# Mutational analysis of a nanobody designed against a DUF4325 protein

The target was a DUF4325 domain-containing protein from Burkholderiales, modelled with this sequence: MVNIHIKDLVPSASSYADGEVIFKLISEKVAAGEDVVVSFKEIPATPSAFINSAFVRLLEVTSIQNIQQHLKIVDSTKFINDLIKSRLLFASTRH

The starting binder was a nanobody (VHH) with this sequence: EVQLVESGGGLVQAGGSLRLSCVASGITKLSTFAAWYRQPPGNERDWVATIIRRVTANADSVKGRFTVSRDNAKNTLYLQMNSLEPEDTATYYCWDTIKRIWGQGTLVTVSS

Residues are numbered sequentially along each chain, without an antibody numbering scheme. The site on the target comprised a strand (Val2, Asn3 and Ile4), a short helical stretch (Lys7, Asp8 and Leu9) and the loop after it (Val10, Pro11 and Ser12), together with the helical residues Glu20, Val21, Lys24, Leu25, Lys29 and Arg57. In the starting complex, the nanobody's CDR3 lay along target residues Lys7 to Pro11, CDR1 touched Leu9, and CDR2 reached Leu9, Lys24 and Leu25. Framework residues supplied further contacts.

All structures and binding outcomes described here were predicted by computer, and none was measured. Each mutant was made from the best design so far, called the incumbent, and compared with it.

## 1. Glutamine in place of Val55

With glutamine in place of Val55 in CDR2, the modelled interaction became much stronger. Valine had made no consistent contact with the target, whereas glutamine rested against target Leu25. The longer side chain probably spanned a gap that the short, branched valine could not. This mutant became the incumbent.

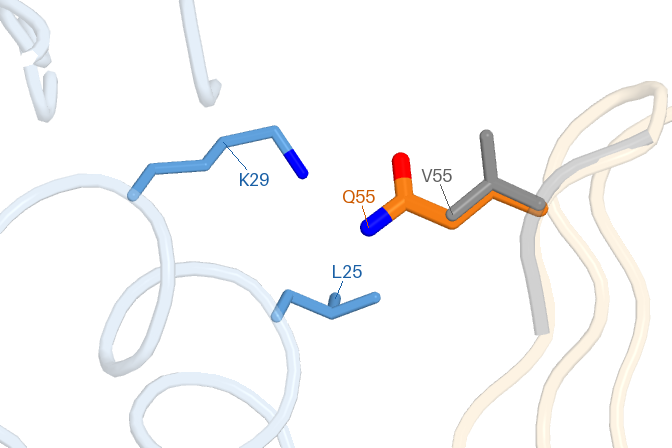
Glutamine (orange) in place of Val55 (gray), with target Leu25 and Lys29 in blue. Throughout, dashed lines are the polar contacts of just the one model drawn; the text counts only contacts that most of the models share.

## 2. Leucine in place of Ile52

Leucine in place of Ile52, also in CDR2, came out far behind in the prediction and was discarded. Isoleucine had lain against target Leu9 and Leu25, but the mutant could not be placed reliably on the target. The two side chains differ only in where they branch, so lost hydrophobicity is an unlikely explanation, and the cause remained unclear.

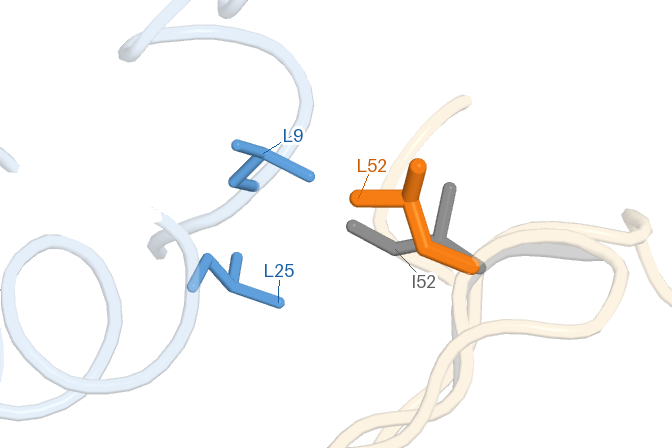
Leucine in place of Ile52, with target Leu9 and Leu25.

## 3. Tryptophan in place of Arg100

In CDR3, tryptophan in place of Arg100 was predicted to be very harmful. Arginine had formed hydrogen bonds to the target backbone at Lys7, Val10 and Pro11 while lying against the proline ring. No dependable binding arrangement emerged for the mutant. A rigid indole with a single donor presumably could not reproduce the bonds of a guanidinium group, and arginine was retained.

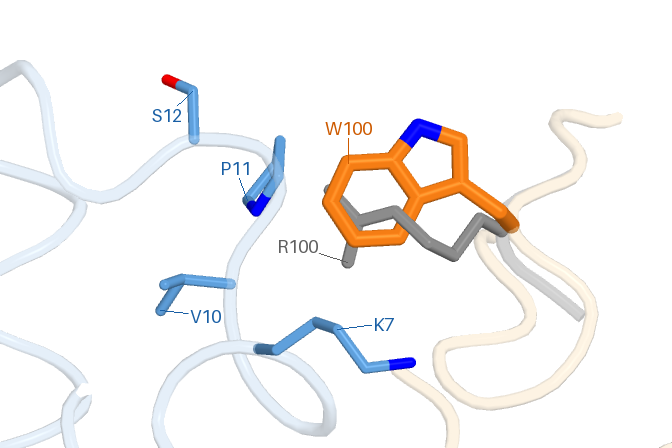
Tryptophan in place of Arg100, overlaid on the earlier design's pose, with target Lys7, Val10, Pro11 and Ser12.

## 4. Phenylalanine in place of Asn58

Phenylalanine in place of Asn58 in CDR2 left the modelled interaction about as strong as before. Both residues only grazed target Lys24, so the aromatic ring apparently found no additional surface to cover. The incumbent was unchanged.

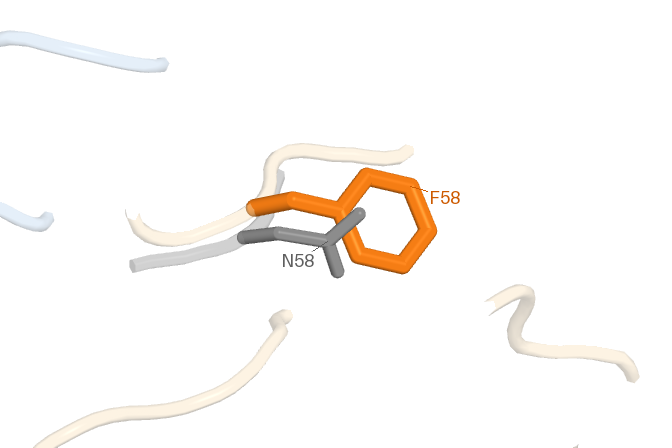
Phenylalanine in place of Asn58, with no target residue near enough to be drawn.

## 5. Alanine in place of Phe33

The mutant with alanine in place of Phe33 in CDR1 came out ahead in the prediction and became the incumbent. Phenylalanine had pressed against target Asp8 and Leu9, which alanine only brushed, and binder Trp102 also lost its contact with target Pro11. These losses do not explain the gain. One possibility is that the bulky ring had crowded the short helix or screened the aspartate's charge from water.

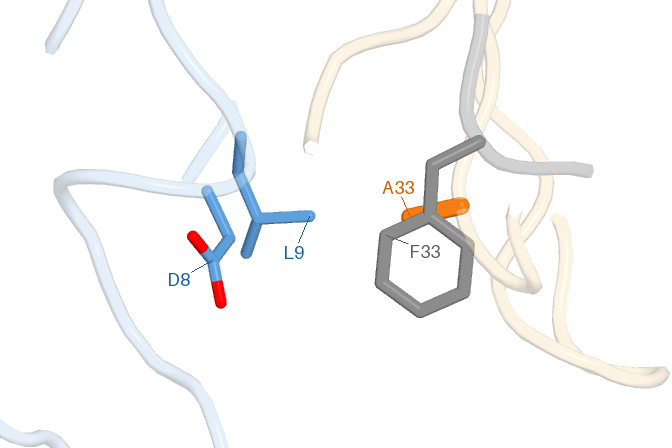
Alanine in place of Phe33, with target Asp8 and Leu9.

## 6. Lysine in place of Thr97

Lysine in place of Thr97 in CDR3 made the modelled interaction much weaker and was not kept. Threonine had been hydrogen-bonded to the backbone of target Asp8 and in contact with Leu9. The mutant's position on the target was uncertain, so its contacts could not be read. A long, charged side chain may have had too little room so close to the target backbone.

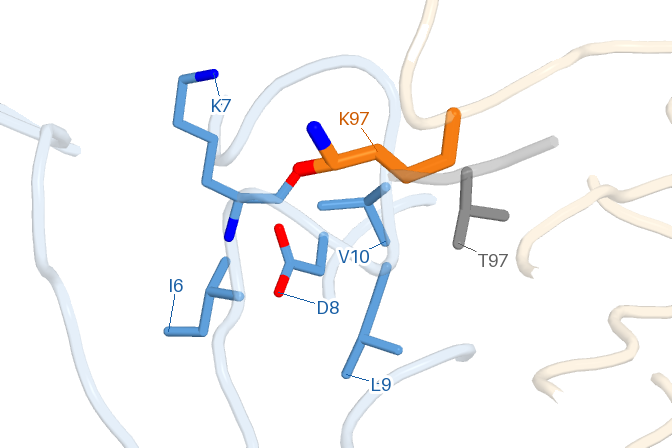
Lysine in place of Thr97, with target residues Ile6 to Val10.

## 7. Methionine in place of Gln55

Methionine in place of Gln55 was predicted to be helpful. In the incumbent, this CDR2 glutamine had formed a hydrogen bond to the backbone of target Leu25 and leaned on Lys29. Methionine gave up the bond, kept the Lys29 contact and reached target Val2. Its flexible, nonpolar chain plausibly suited a surface made of valine and the hydrocarbon stem of lysine.

The gain came even though binder Ile52 lost contact with target Leu25 and binder Lys63 approached the like-charged target Lys24. Methionine was carried forward together with Ala33.

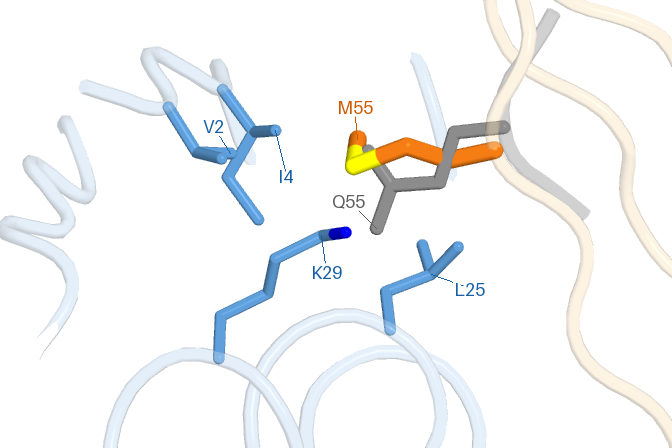
Methionine in place of Gln55, with target Val2, Ile4, Leu25 and Lys29.

## 8. Arginine in place of Ile52

Arginine in place of Ile52 came out level with the incumbent in the prediction. Where isoleucine had touched only target Leu9, arginine also lay against Ile4 and formed a hydrogen bond to the backbone of Asn3. The cost of partly burying a charge may have offset these additions. Isoleucine stayed in the design.

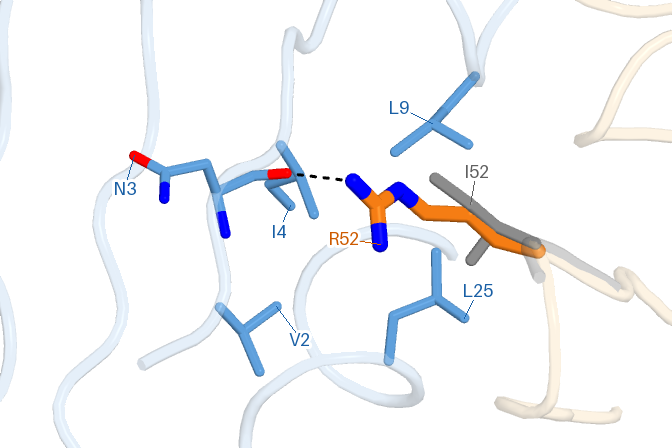
Arginine in place of Ile52, with target Val2, Asn3, Ile4, Leu9 and Leu25.

## 9. Lysine in place of Ala59

With lysine in place of Ala59 in CDR2, the modelled interaction became weaker, and the mutation was dropped. Each residue made only marginal contact with target Glu20, and no salt bridge appeared despite the opposite charges of lysine and glutamate. The contacts did not account for the decline.

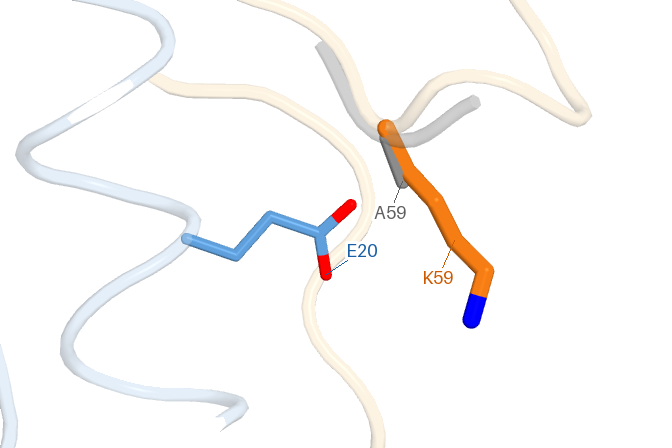
Lysine in place of Ala59, with target Glu20.

## 10. Lysine in place of Met55

Lysine in place of Met55 fell far behind in the prediction. Methionine's contacts with target Val2 and Lys29 gave way to one with target Leu25, which binder Ile52 also touched again. Lysine is long and flexible like methionine, so its charge was the likelier problem, being poorly suited to a largely nonpolar patch bordered by another lysine. The incumbent kept methionine.

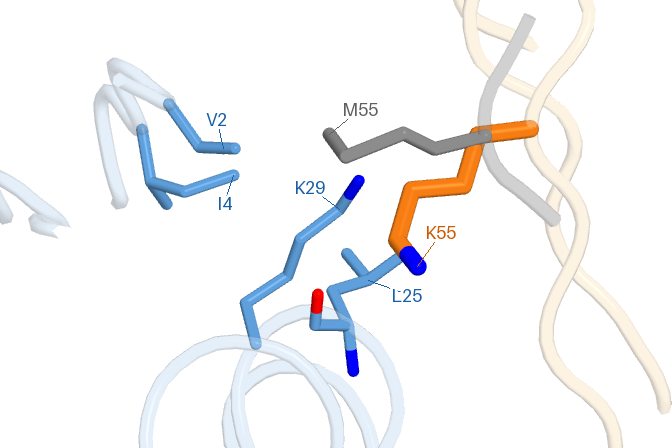
Lysine in place of Met55, with target Val2, Ile4, Leu25 and Lys29.

## 11. Serine in place of Ile98

Serine in place of Ile98 in CDR3 was predicted to be strongly harmful and was rejected. Isoleucine had sat against target Asp8, which serine scarcely reached. Binder Trp95 also lost its contact with target Val10, and the separation of binder Lys63 from target Lys24 did not compensate. The bulk of isoleucine may have both covered the target and helped hold CDR3 in position.

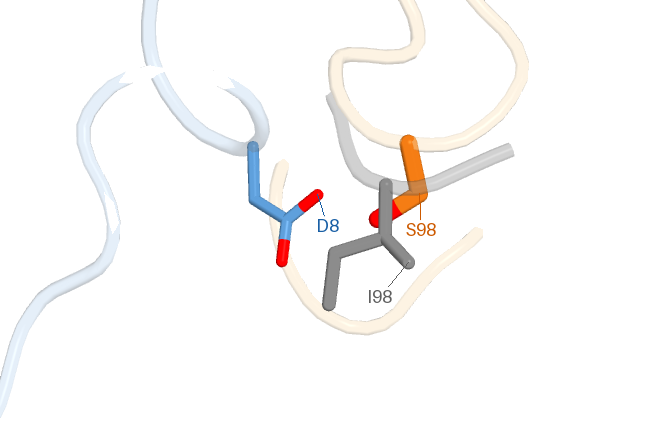
Serine in place of Ile98, with target Asp8.

## 12. Leucine in place of Ala57

Leucine in place of Ala57 in CDR2 weakened the modelled interaction. Both residues contacted target Lys24 and Leu25, so the added bulk found no new partner. Elsewhere, binder Trp102 regained target Pro11 and binder Lys63 moved away from target Lys24, but binder Met55 lost target Val2. The larger side chain may have nudged CDR2 out of its better position, and alanine was retained.

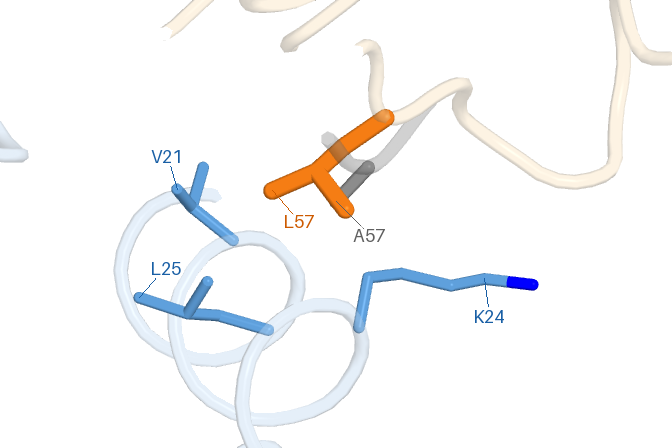
Leucine in place of Ala57, with target Val21, Lys24 and Leu25.

## 13. Tyrosine in place of Ile52

Tyrosine in place of Ile52 was predicted to be harmless but no improvement, and the incumbent stood. Like arginine, it kept the contact with target Leu9, added one with Ile4 and formed a hydrogen bond to the backbone of Asn3. Binder Lys63 also ceased to lie near target Lys24. Since two large, dissimilar residues were tolerated here, a simple size limit could not explain the earlier result with leucine.

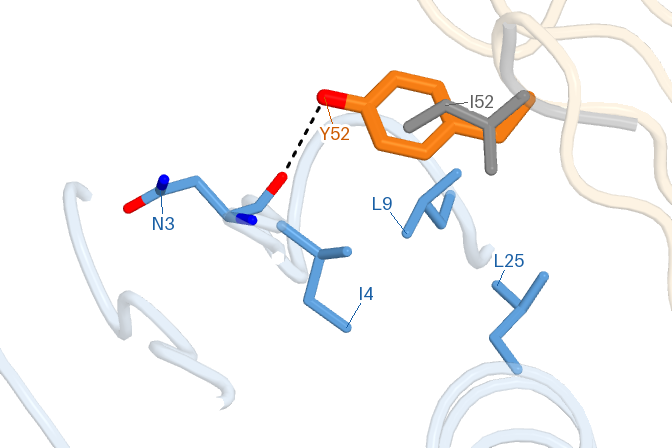
Tyrosine in place of Ile52, with target Asn3, Ile4, Leu9 and Leu25.

## 14. Glycine in place of Thr97

Glycine in place of Thr97 strengthened the modelled interaction, and this mutant became the incumbent. Threonine's hydrogen bond to the backbone of target Asp8 and its contact with Leu9 disappeared, leaving glycine just skimming Lys7 and Asp8. However, binder Trp95 now reached target Asp8, and binder Trp102 returned to target Pro11. Removing the side chain may have let CDR3 settle with its tryptophans closer to the target.

In the framework, binder Trp47 lost contact with target Glu20. Two like-charge pairings also eased, that of binder Asp60 with target Glu20 and that of binder Lys63 with target Lys24, which could have contributed.

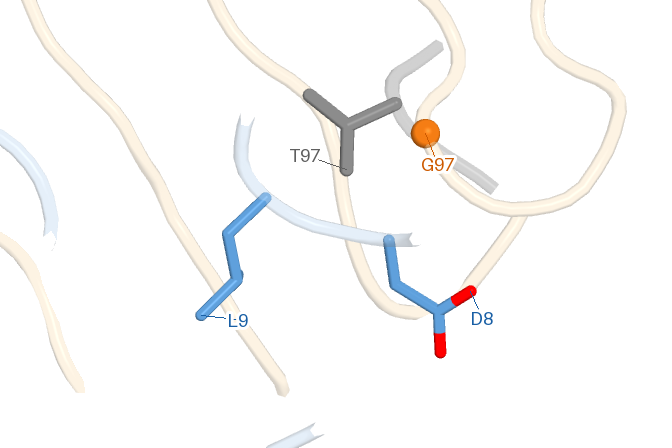
Glycine in place of Thr97, with target Asp8 and Leu9.

## 15. Serine in place of Gly97

The mutant with serine in place of Gly97 came out behind in the prediction, so glycine remained. Serine restored the hydrogen bond to the backbone of target Asp8 and the contact with Leu9, while binder Trp95 lost target Asp8. Taken with the results for threonine and lysine, this suggested that space or backbone freedom at position 97 was worth more than a direct bond.

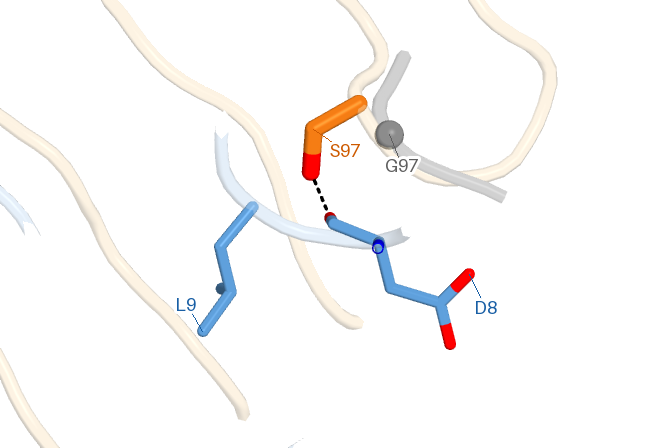
Serine in place of Gly97, with target Asp8 and Leu9.

## 16. Lysine in place of Arg53

Lysine in place of Arg53 in CDR2 was predicted to be neutral and was not adopted. Arginine had formed a hydrogen bond to the backbone of target Asn3, whereas lysine kept the charge but had no persistent partner on the target. That bond therefore seemed to contribute little.

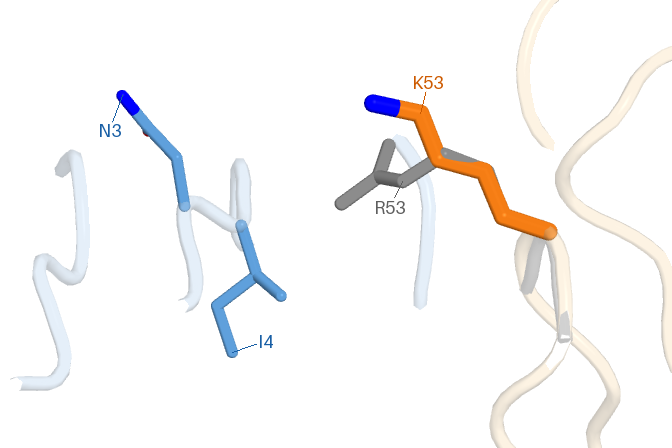
Lysine in place of Arg53, with target Asn3 and Ile4.

## 17. Glycine in place of Ala57

With glycine in place of Ala57, the modelled interaction was essentially unchanged. The contacts with target Lys24 and Leu25 became faint, but binder Thr50 came to rest on Leu25 and perhaps made up the difference. The position thus appeared to tolerate shrinking better than enlargement. Alanine stayed in the incumbent.

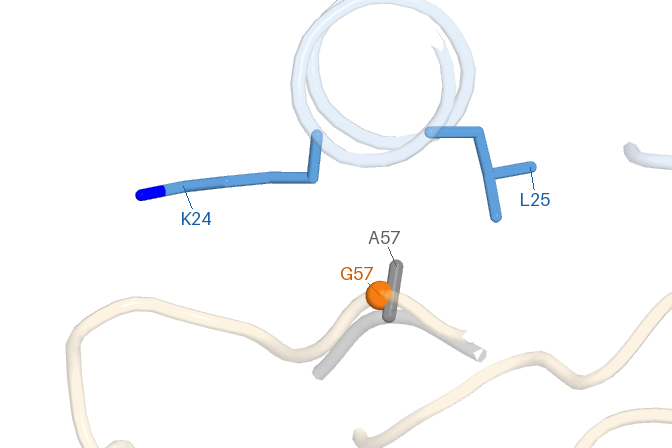
Glycine in place of Ala57, with target Lys24 and Leu25.

## 18. Methionine in place of Arg100

Methionine in place of Arg100 came out far behind in the prediction and was discarded. Despite lying near the positive charge of target Lys7, arginine had rested against Lys7 and Pro11 and bonded to the backbone of both, as well as that of Val10. The mutant yielded no trustworthy complex. Methionine offers length and flexibility but no side-chain donors, which again pointed to the hydrogen bonds as arginine's likely contribution.

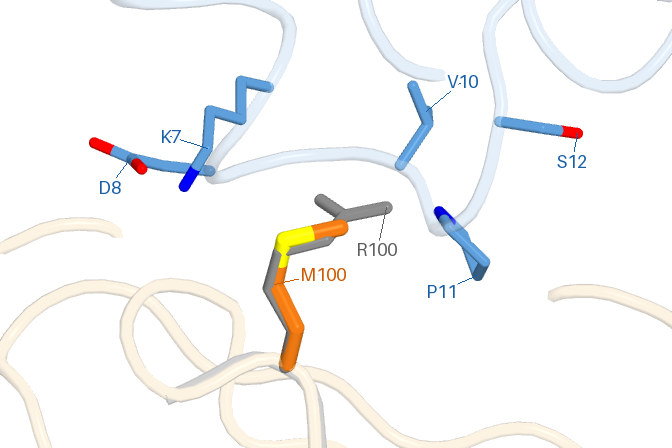
Methionine in place of Arg100, overlaid on the earlier design's pose, with target Lys7, Asp8, Val10, Pro11 and Ser12.

## 19. Leucine in place of Asn58

Leucine in place of Asn58 made no appreciable difference to the modelled interaction, and asparagine was kept. Like asparagine and phenylalanine, leucine had only glancing contact with target Lys24, consistent with a position at the fringe of the interface.

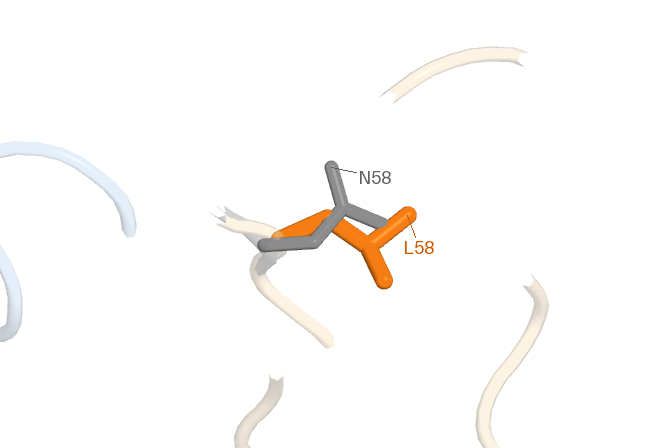
Leucine in place of Asn58, with no target residue near enough to be drawn.

## The final design and what the predictions favored

The best design was mutant 14, which carried alanine in place of Phe33, methionine in place of Val55 and glycine in place of Thr97. It came out far ahead of the starting nanobody in the prediction, and its interface was modelled with confidence.

Its sequence was: EVQLVESGGGLVQAGGSLRLSCVASGITKLSTAAAWYRQPPGNERDWVATIIRRMTANADSVKGRFTVSRDNAKNTLYLQMNSLEPEDTATYYCWDGIKRIWGQGTLVTVSS

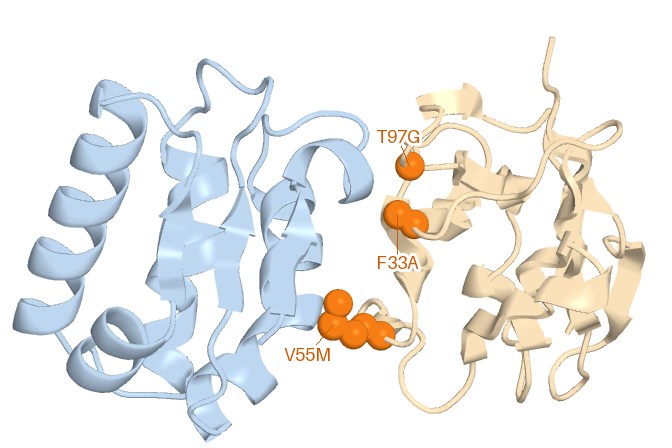
The final complex, with the target in pale blue, the binder in pale orange and the side chains that differ from the start as orange spheres.

Along the target segment from Lys7 to Pro11, the predictions favored arginine at binder position 100, which donated hydrogen bonds to the backbone, and the bulk of isoleucine at 98 against target Asp8. Nearby they favored small residues, glycine at 97 and alanine at 33. Binder Trp95 covered target Asp8 to Pro11, with binder Tyr37 and Trp102 also meeting the proline. Further along the site, binder Trp47 lay on target Val21 and Lys24, and binder Asp60 formed a salt bridge with that lysine. These aromatic residues and Asp60 were never mutated, so their importance was suggested by contacts alone.

In CDR2, the predictions favored a long, uncharged side chain at 55, with methionine against target Val2 and Lys29 the best of those tried, and a small residue at 57 facing target Lys24 and Leu25. Position 52 accepted isoleucine, arginine or tyrosine beside target Leu9, and positions 53 and 58 were indifferent to the mutations tested.

The predictions most strongly disfavored replacing Arg100 with tryptophan or methionine, or placing lysine at 55 or 97, serine at 98 or leucine at 52. Leucine at 57, lysine at 59 and serine at 97 carried smaller penalties. More direct contacts did not reliably mean stronger predicted binding, and at positions 33 and 97 the predictions preferred the residue that touched the target less.